Student: The target is a BrnT family toxin from Microcoleaceae: MQFEWDENKNAQNLKKHGISFEEAQEIFDGIVFNAIDERFDYGEIREISIGAIQGVVIVTVAHTEKNGVIRIIWCKKSHSSRKKYLL

The starting nanobody is: EVQLVESGGGLVKPGGSLRLSCAASGFTVSDYIMAWFRQAPGKEREFVSAIMGDKFYGYADSVKGRFTISRDNAKNSLYLQMNSLRAEDTAVYYCAAFGYDVILPVKPGNVDYWGQGTLVTVSS

Computed backbone of the complex, before any changes:
Amino acid sequence: MQFEWDENKNAQNLKKHGISFEEAQEIFDGIVFNAIDERFDYGEIREISIGAIQGVVIVTVAHTEKNGVIRIIWCKKSHSSRKKYLL
Amino acid sequence: EVQLVESGGGLVKPGGSLRLSCAASGFTVSDYIMAWFRQAPGKEREFVSAIMGDKFYGYADSVKGRFTISRDNAKNSLYLQMNSLRAEDTAVYYCAAFGYDVILPVKPGNVDYWGQGTLVTVSS
């Protein structure tokens, strides 16, 4: 599985949310809960994936996919699977 | 009284299809994370698929692209469409419900309510 991202966005995400895109990509090694993000017309298909790191840390990842490569847009950690904390 | 009642299991040839149903009573399915698990003879109960919130879907790698989970809130029911069935899909399939207060609903130990199961046999 191949990943890409904007390194400036990665640095901003680490500063703002305390998690890097490198860490967040680990959720894709396990079971993820996926939704297509239809809240806006992004000009591309965007998805939200929710999974766990090390089985305990819940991570939400916004991404898109092209030619089998996942582009990470943002990610954040969550306290629980309660729906108000997932987005 | 909470009940989850599975139906739709049976004997099917490899490559075939089945649709499982789970009728819930005593709670509202949209207030829970709803899932399917399965248990093959001699194996641990394993996660198959779940629906979380309005649009979040999870699938085990072994069923991705072949199985589709769905929920009908008006009928208070959960479904699993199983296509391209293989011998390794032979198992008892269980409907399950999780409270949203769990960390991640992929483990059997986090299930609040279980159904009794419906047997699926995939054989020539």

Tutor: Every structure and outcome here comes from prediction, and no affinity is measured.

Student: Numbering sequentially along each chain, the first trial changes the binder's glycine 58 to aspartate, in CDR2. What happens?

Tutor: It scores far below the starting design. Gly58 only grazes the target's Val32 and Phe33, and with aspartate the model cannot place the binder reliably. A charge may be poorly tolerated against this hydrophobic patch.

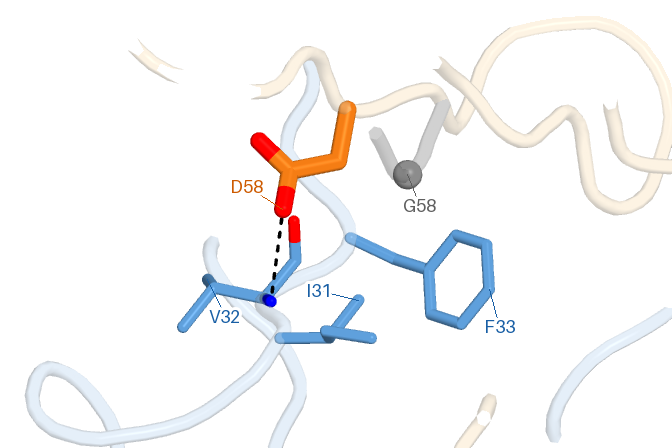
Glycine 58 to aspartate, with the old residue in gray, the new in orange, and target Ile31, Val32 and Phe33 in blue. Each close-up shows one of several predicted models, with close polar atoms joined by dashes; the text goes by what most predictions agree on, which may be fewer bonds.

Student: And glycine 58 to alanine?

Tutor: This scores above the start and becomes the current lead. Ala58 rests against target Phe33, which glycine hardly reaches, so its methyl group probably fills a small gap.

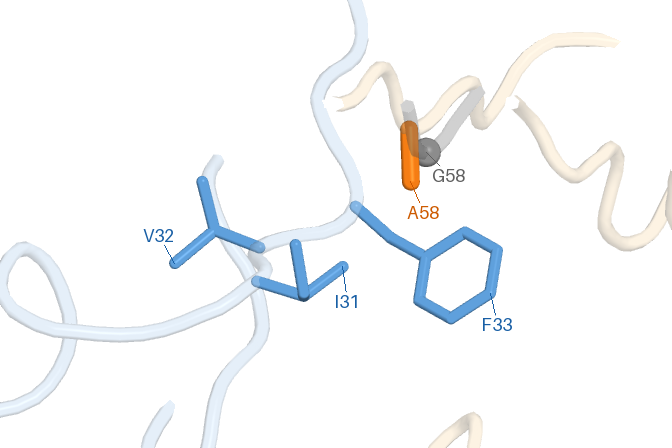
Glycine 58 to alanine, beside target Ile31, Val32 and Phe33.

Student: What about glycine 53 to arginine, also in CDR2?

Tutor: By the model, it is less likely to bind than the current lead. Gly53 has no lasting partner, whereas arginine reaches target Tyr85. However, the binder shifts and its Lys55 leaves target Ala35, suggesting that the long side chain disturbs the fit.

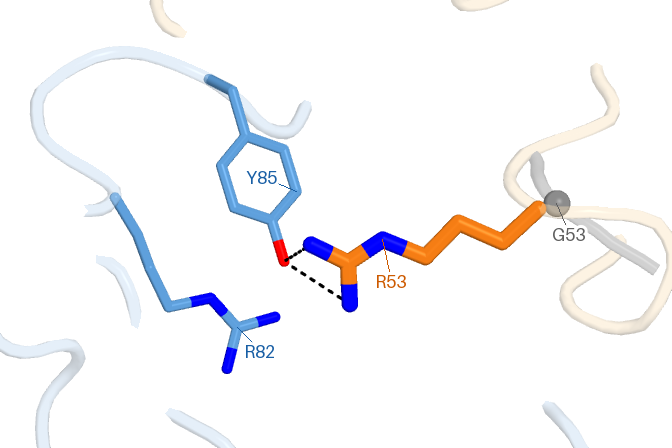
Glycine 53 to arginine, with target Arg82 and Tyr85.

Student: How does alanine 58 to valine fare?

Tutor: Far below the current lead. Alanine sits against target Phe33, but valine yields no dependable placement of the binder. Its branched side chain may be too wide here.

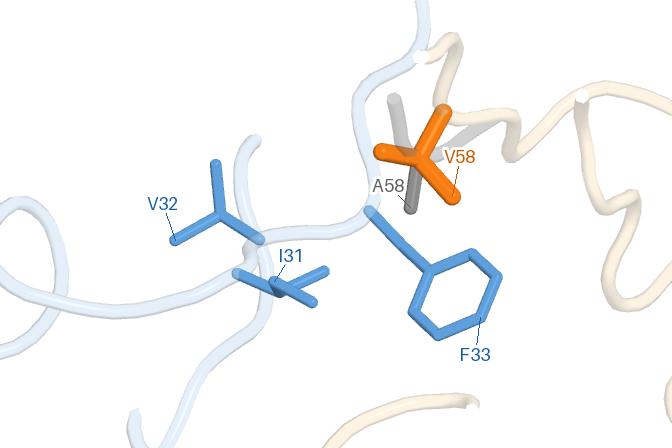
Alanine 58 to valine, near target Ile31, Val32 and Phe33.

Student: In CDR3, what does valine 102 to asparagine do?

Tutor: It scores above the current lead and is kept. Valine only brushes target Ser81, and asparagine has no stable contact. Elsewhere, binder Met52 gains target Leu87, while binder Tyr100 meets target Lys83 and makes a backbone hydrogen bond to Ser81. The benefit looks indirect, perhaps because a polar residue here helps the loop settle.

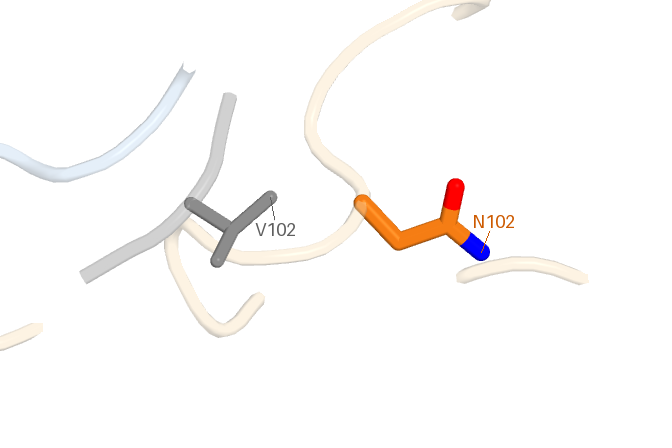
Valine 102 to asparagine, with the old binder overlaid on the new pose and no target residue near enough to draw.

Student: And aspartate 54 to serine, in CDR2?

Tutor: That falls below the current lead. Aspartate has no regular partner, and serine just skims target Leu87. Binder Phe56 and Tyr100 both lose Leu87, and Tyr100 gives up its bond to target Ser81 while gaining Leu86. Asp54 may help position its neighbors.

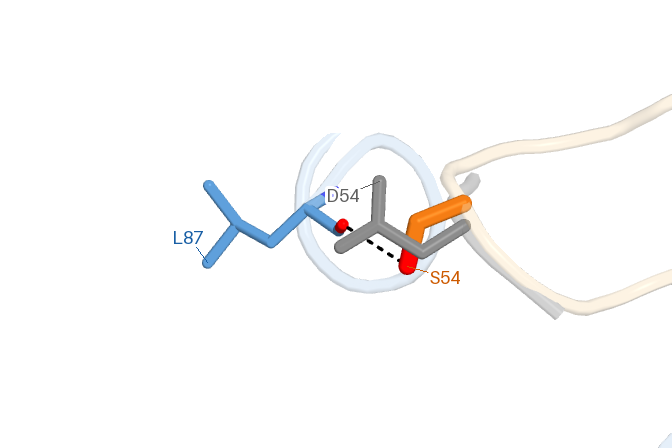
Aspartate 54 to serine, beside target Leu87.

Student: What comes of changing methionine 52 to isoleucine in the same loop?

Tutor: The model rates binding as less likely. Both side chains touch target Phe33, but isoleucine trades Leu87 for Leu86, and binder Tyr100 also loses Leu87. The gains, including a salt bridge from binder Asp101 to target Arg82, do not compensate. Flexible, unbranched methionine may follow this surface better.

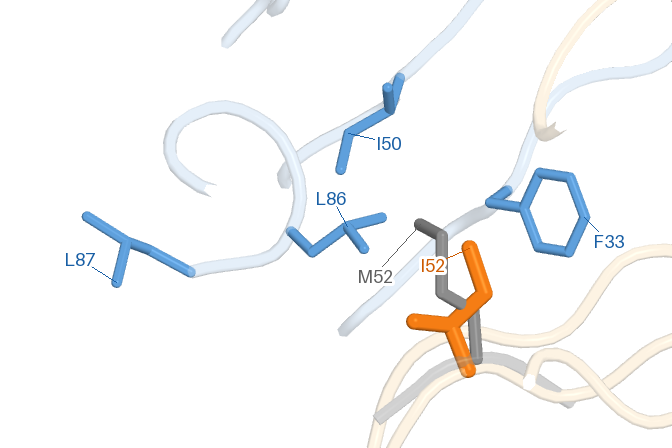
Methionine 52 to isoleucine, among target Phe33, Ile50, Leu86 and Leu87.

Student: How about phenylalanine 56 to leucine, again in CDR2?

Tutor: It scores far below the current lead. The ring spans target Phe33, Asn34, Ala35, Ile48, Ile50 and Leu87. Leucine picks up Leu86 but misses Ile48 and Leu87, and binder Met52 and Tyr100 lose Leu87 too. This broad patch seems to need an aromatic ring's reach.

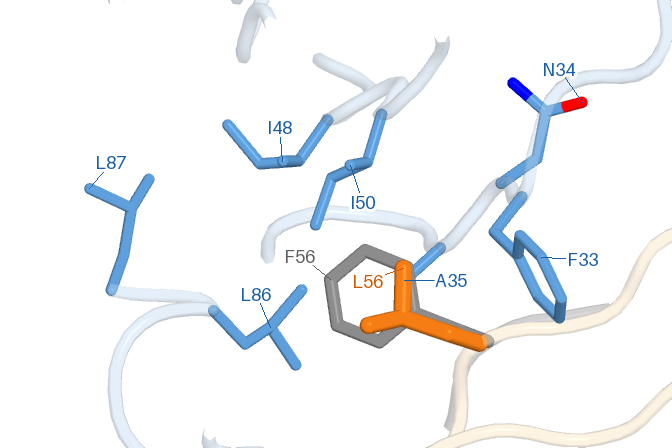
Phenylalanine 56 to leucine, with target residues including Phe33, Ile48, Leu86 and Leu87.

Student: What if phenylalanine 56 to asparagine comes with tyrosine 57 to leucine?

Tutor: The pair is much less likely to bind, by the model. In the current lead, Phe56 covers that patch and Tyr57 pairs its backbone with target Asn34's. The variant has no trustworthy pose. Losing the ring at 56 is a plausible cause, but this trial cannot separate the changes.

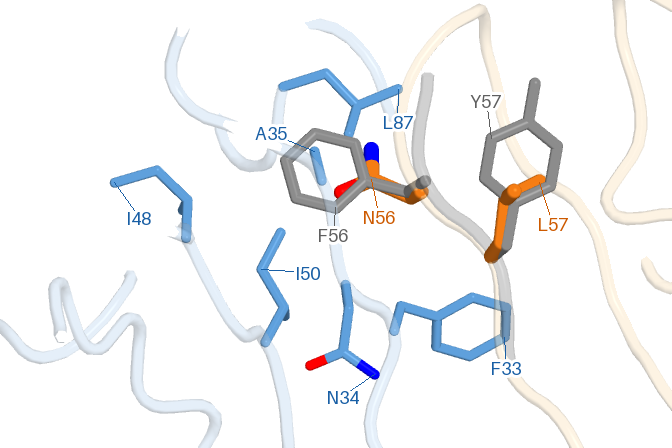
Phenylalanine 56 to asparagine and tyrosine 57 to leucine, overlaid on the earlier design's pose near target Phe33, Asn34 and Ile50.

Student: Back in CDR3, what about leucine 104 to phenylalanine?

Tutor: It scores above the current lead and replaces it. Leucine lies against target Gly51, Ala52 and Ile58. Phenylalanine keeps those and adds Phe33 and Ile50, although binder Val106 loses Phe33. The larger ring probably fills this hydrophobic surface more completely.

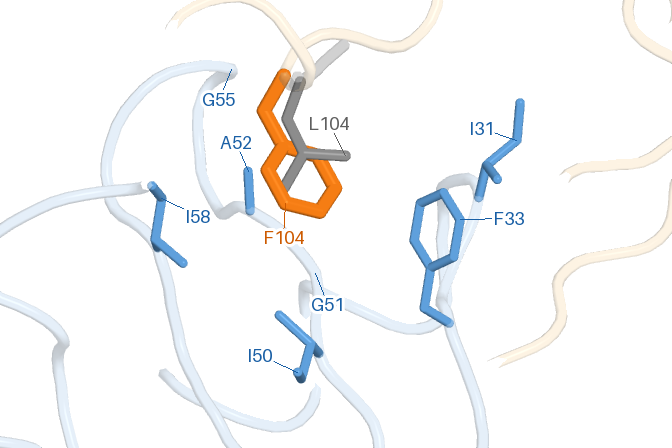
Leucine 104 to phenylalanine, with target residues including Phe33, Ile50, Gly51, Ala52 and Ile58.

Student: And phenylalanine 56 to tyrosine together with tyrosine 57 to threonine?

Tutor: By the model, this is more likely to bind, so both changes carry forward. Tyr56 covers the same target residues as phenylalanine, and Thr57 preserves the backbone hydrogen bond with target Asn34. Binder framework residue Arg71 now approaches target Lys83, a pairing of like charges. These contacts do not explain the gain, and neither change can be credited alone.

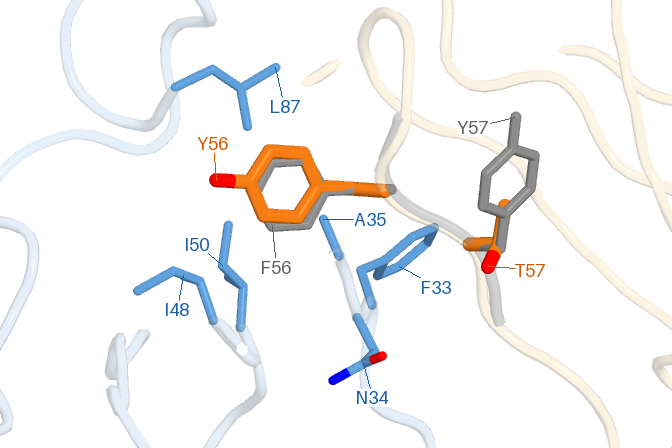
Phenylalanine 56 to tyrosine and tyrosine 57 to threonine, near target Phe33, Asn34, Ala35, Ile48, Ile50 and Leu87.

Student: How does methionine 52 to isoleucine do in this background?

Tutor: It scores below the current lead. Methionine now reaches target Phe33, Ile50, Leu86 and Leu87, while isoleucine retains only Phe33 and Leu87. Binder Tyr100 again loses Leu87. The longer chain appears to suit both backgrounds.

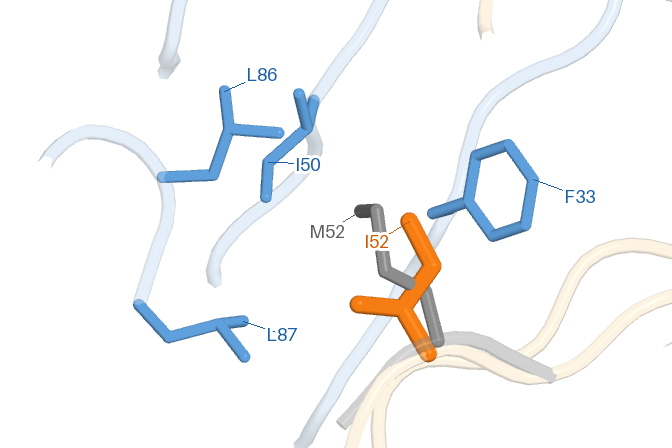
Methionine 52 to isoleucine, beside target Phe33, Ile50, Leu86 and Leu87.

Student: And alanine 58 to valine, on the current lead?

Tutor: Binding is predicted to be less likely. Valine adds target Ile31 and Val32 to alanine's Phe33 contact, but binder Met52 and Tyr56 both lose target Leu87. Extra bulk here may lift another part of the interface away.

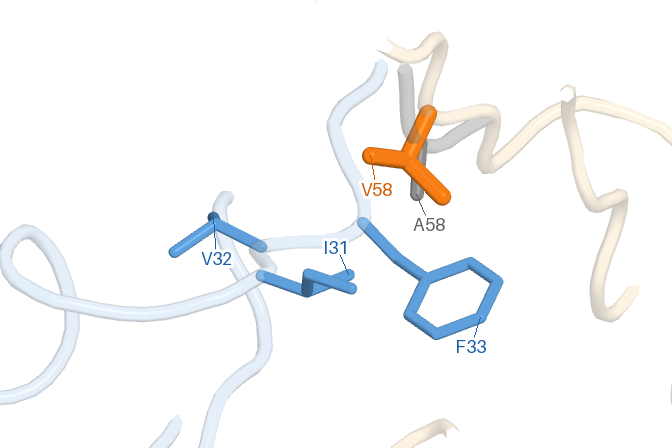
Alanine 58 to valine, with target Ile31, Val32 and Phe33.

Student: What about alanine 58 to leucine?

Tutor: This lands far below the current lead. Leucine reaches target Ile31 as well as Phe33, but the binder's framework Phe47 loses Ile31. Despite new contacts elsewhere, binder Met52 also loses target Leu87, and binder Tyr56 loses target Asn34. Crowding again seems likely.

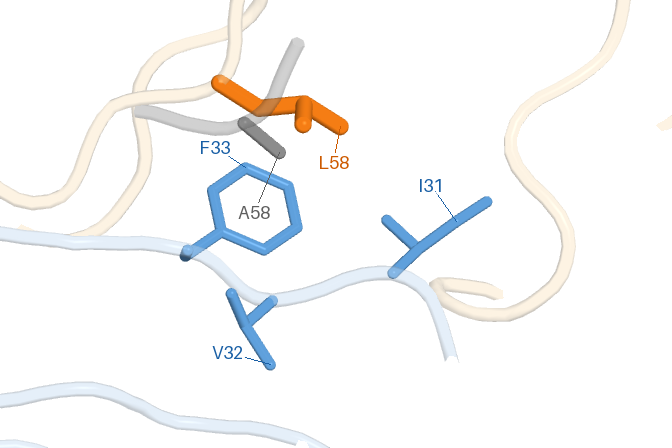
Alanine 58 to leucine, beside target Ile31, Val32 and Phe33.

Student: Suppose lysine 55 to isoleucine, in CDR2, accompanies alanine 58 to leucine?

Tutor: Together they score far below the current lead. Lysine lightly touches target Asn34, Ala35 and Glu38, whereas isoleucine settles on Ala35. Leu58 again meets target Ile31 and Phe33, while binder Phe47 and Met52 lose target Ile31 and Leu87, respectively. The change at 55 does not rescue Leu58.

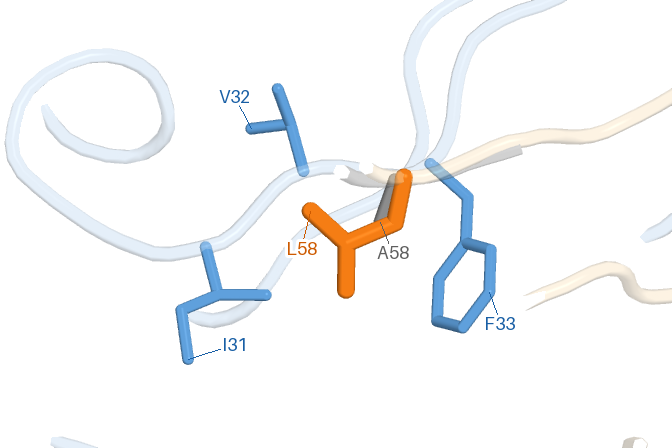
Alanine 58 to leucine in the paired variant, near target Ile31, Val32 and Phe33.

Student: And methionine 52 to valine, with isoleucine 103 to serine in CDR3?

Tutor: The model finds this much less likely to bind. Valine keeps target Phe33 but loses Ile50, Leu86 and Leu87. Binder Ile103 only grazes target Phe33, Ile58, Ser81 and Leu86, and serine merely brushes Tyr85. Binder Ser30 also loses its backbone hydrogen bond to target Lys83. Reduced hydrophobic coverage may be responsible, though each change's share is unknown.

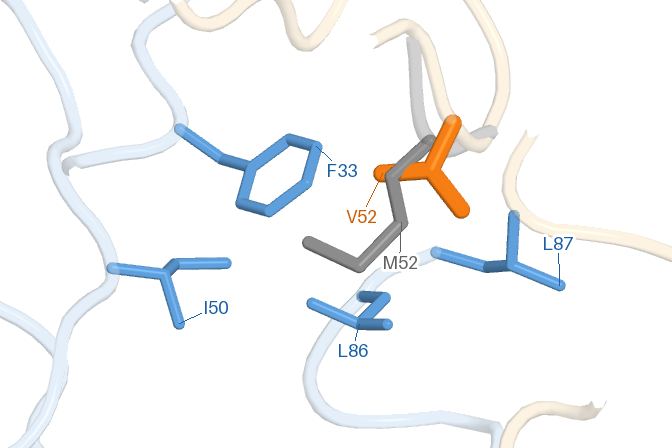
Methionine 52 to valine, among target Phe33, Ile50, Leu86 and Leu87.

Student: Which design comes out best overall?

Tutor: The one carrying Tyr56, Thr57, Ala58, Asn102 and Phe104, which scores far above the start: EVQLVESGGGLVKPGGSLRLSCAASGFTVSDYIMAWFRQAPGKEREFVSAIMGDKYTAYADSVKGRFTISRDNAKNSLYLQMNSLRAEDTAVYYCAAFGYDNIFPVKPGNVDYWGQGTLVTVSS

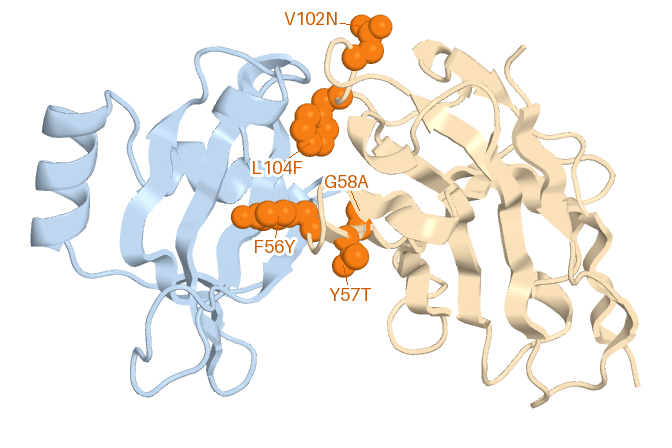
The final complex, with the target in pale blue, the binder in pale orange and the side chains that differ from the start as orange spheres.

Student: What does this target want from a binder?

Tutor: The predictions favor hydrophobic coverage around target Phe33, Ile50 and Leu87. On the binder, that means aromatic rings at 56 and 104, flexible methionine at 52 and small alanine at 58. Binder Phe47 and Val106 cover target Ile31, while binder Tyr100 lies along target Arg82, Lys83 and Leu87. Backbone hydrogen bonds link binder position 57 to target Asn34, and binder Tyr100 to target Ser81. Away from direct contact, the model prefers the binder's Gly53, Asp54 and Asn102 to the alternatives tried.

The predictions disfavor aspartate or bulkier hydrophobic residues at 58, shorter branched chains at 52, and losing the ring at 56. An added local contact often comes with a poorer score when the binder loses its modelled hold elsewhere, especially on target Leu87.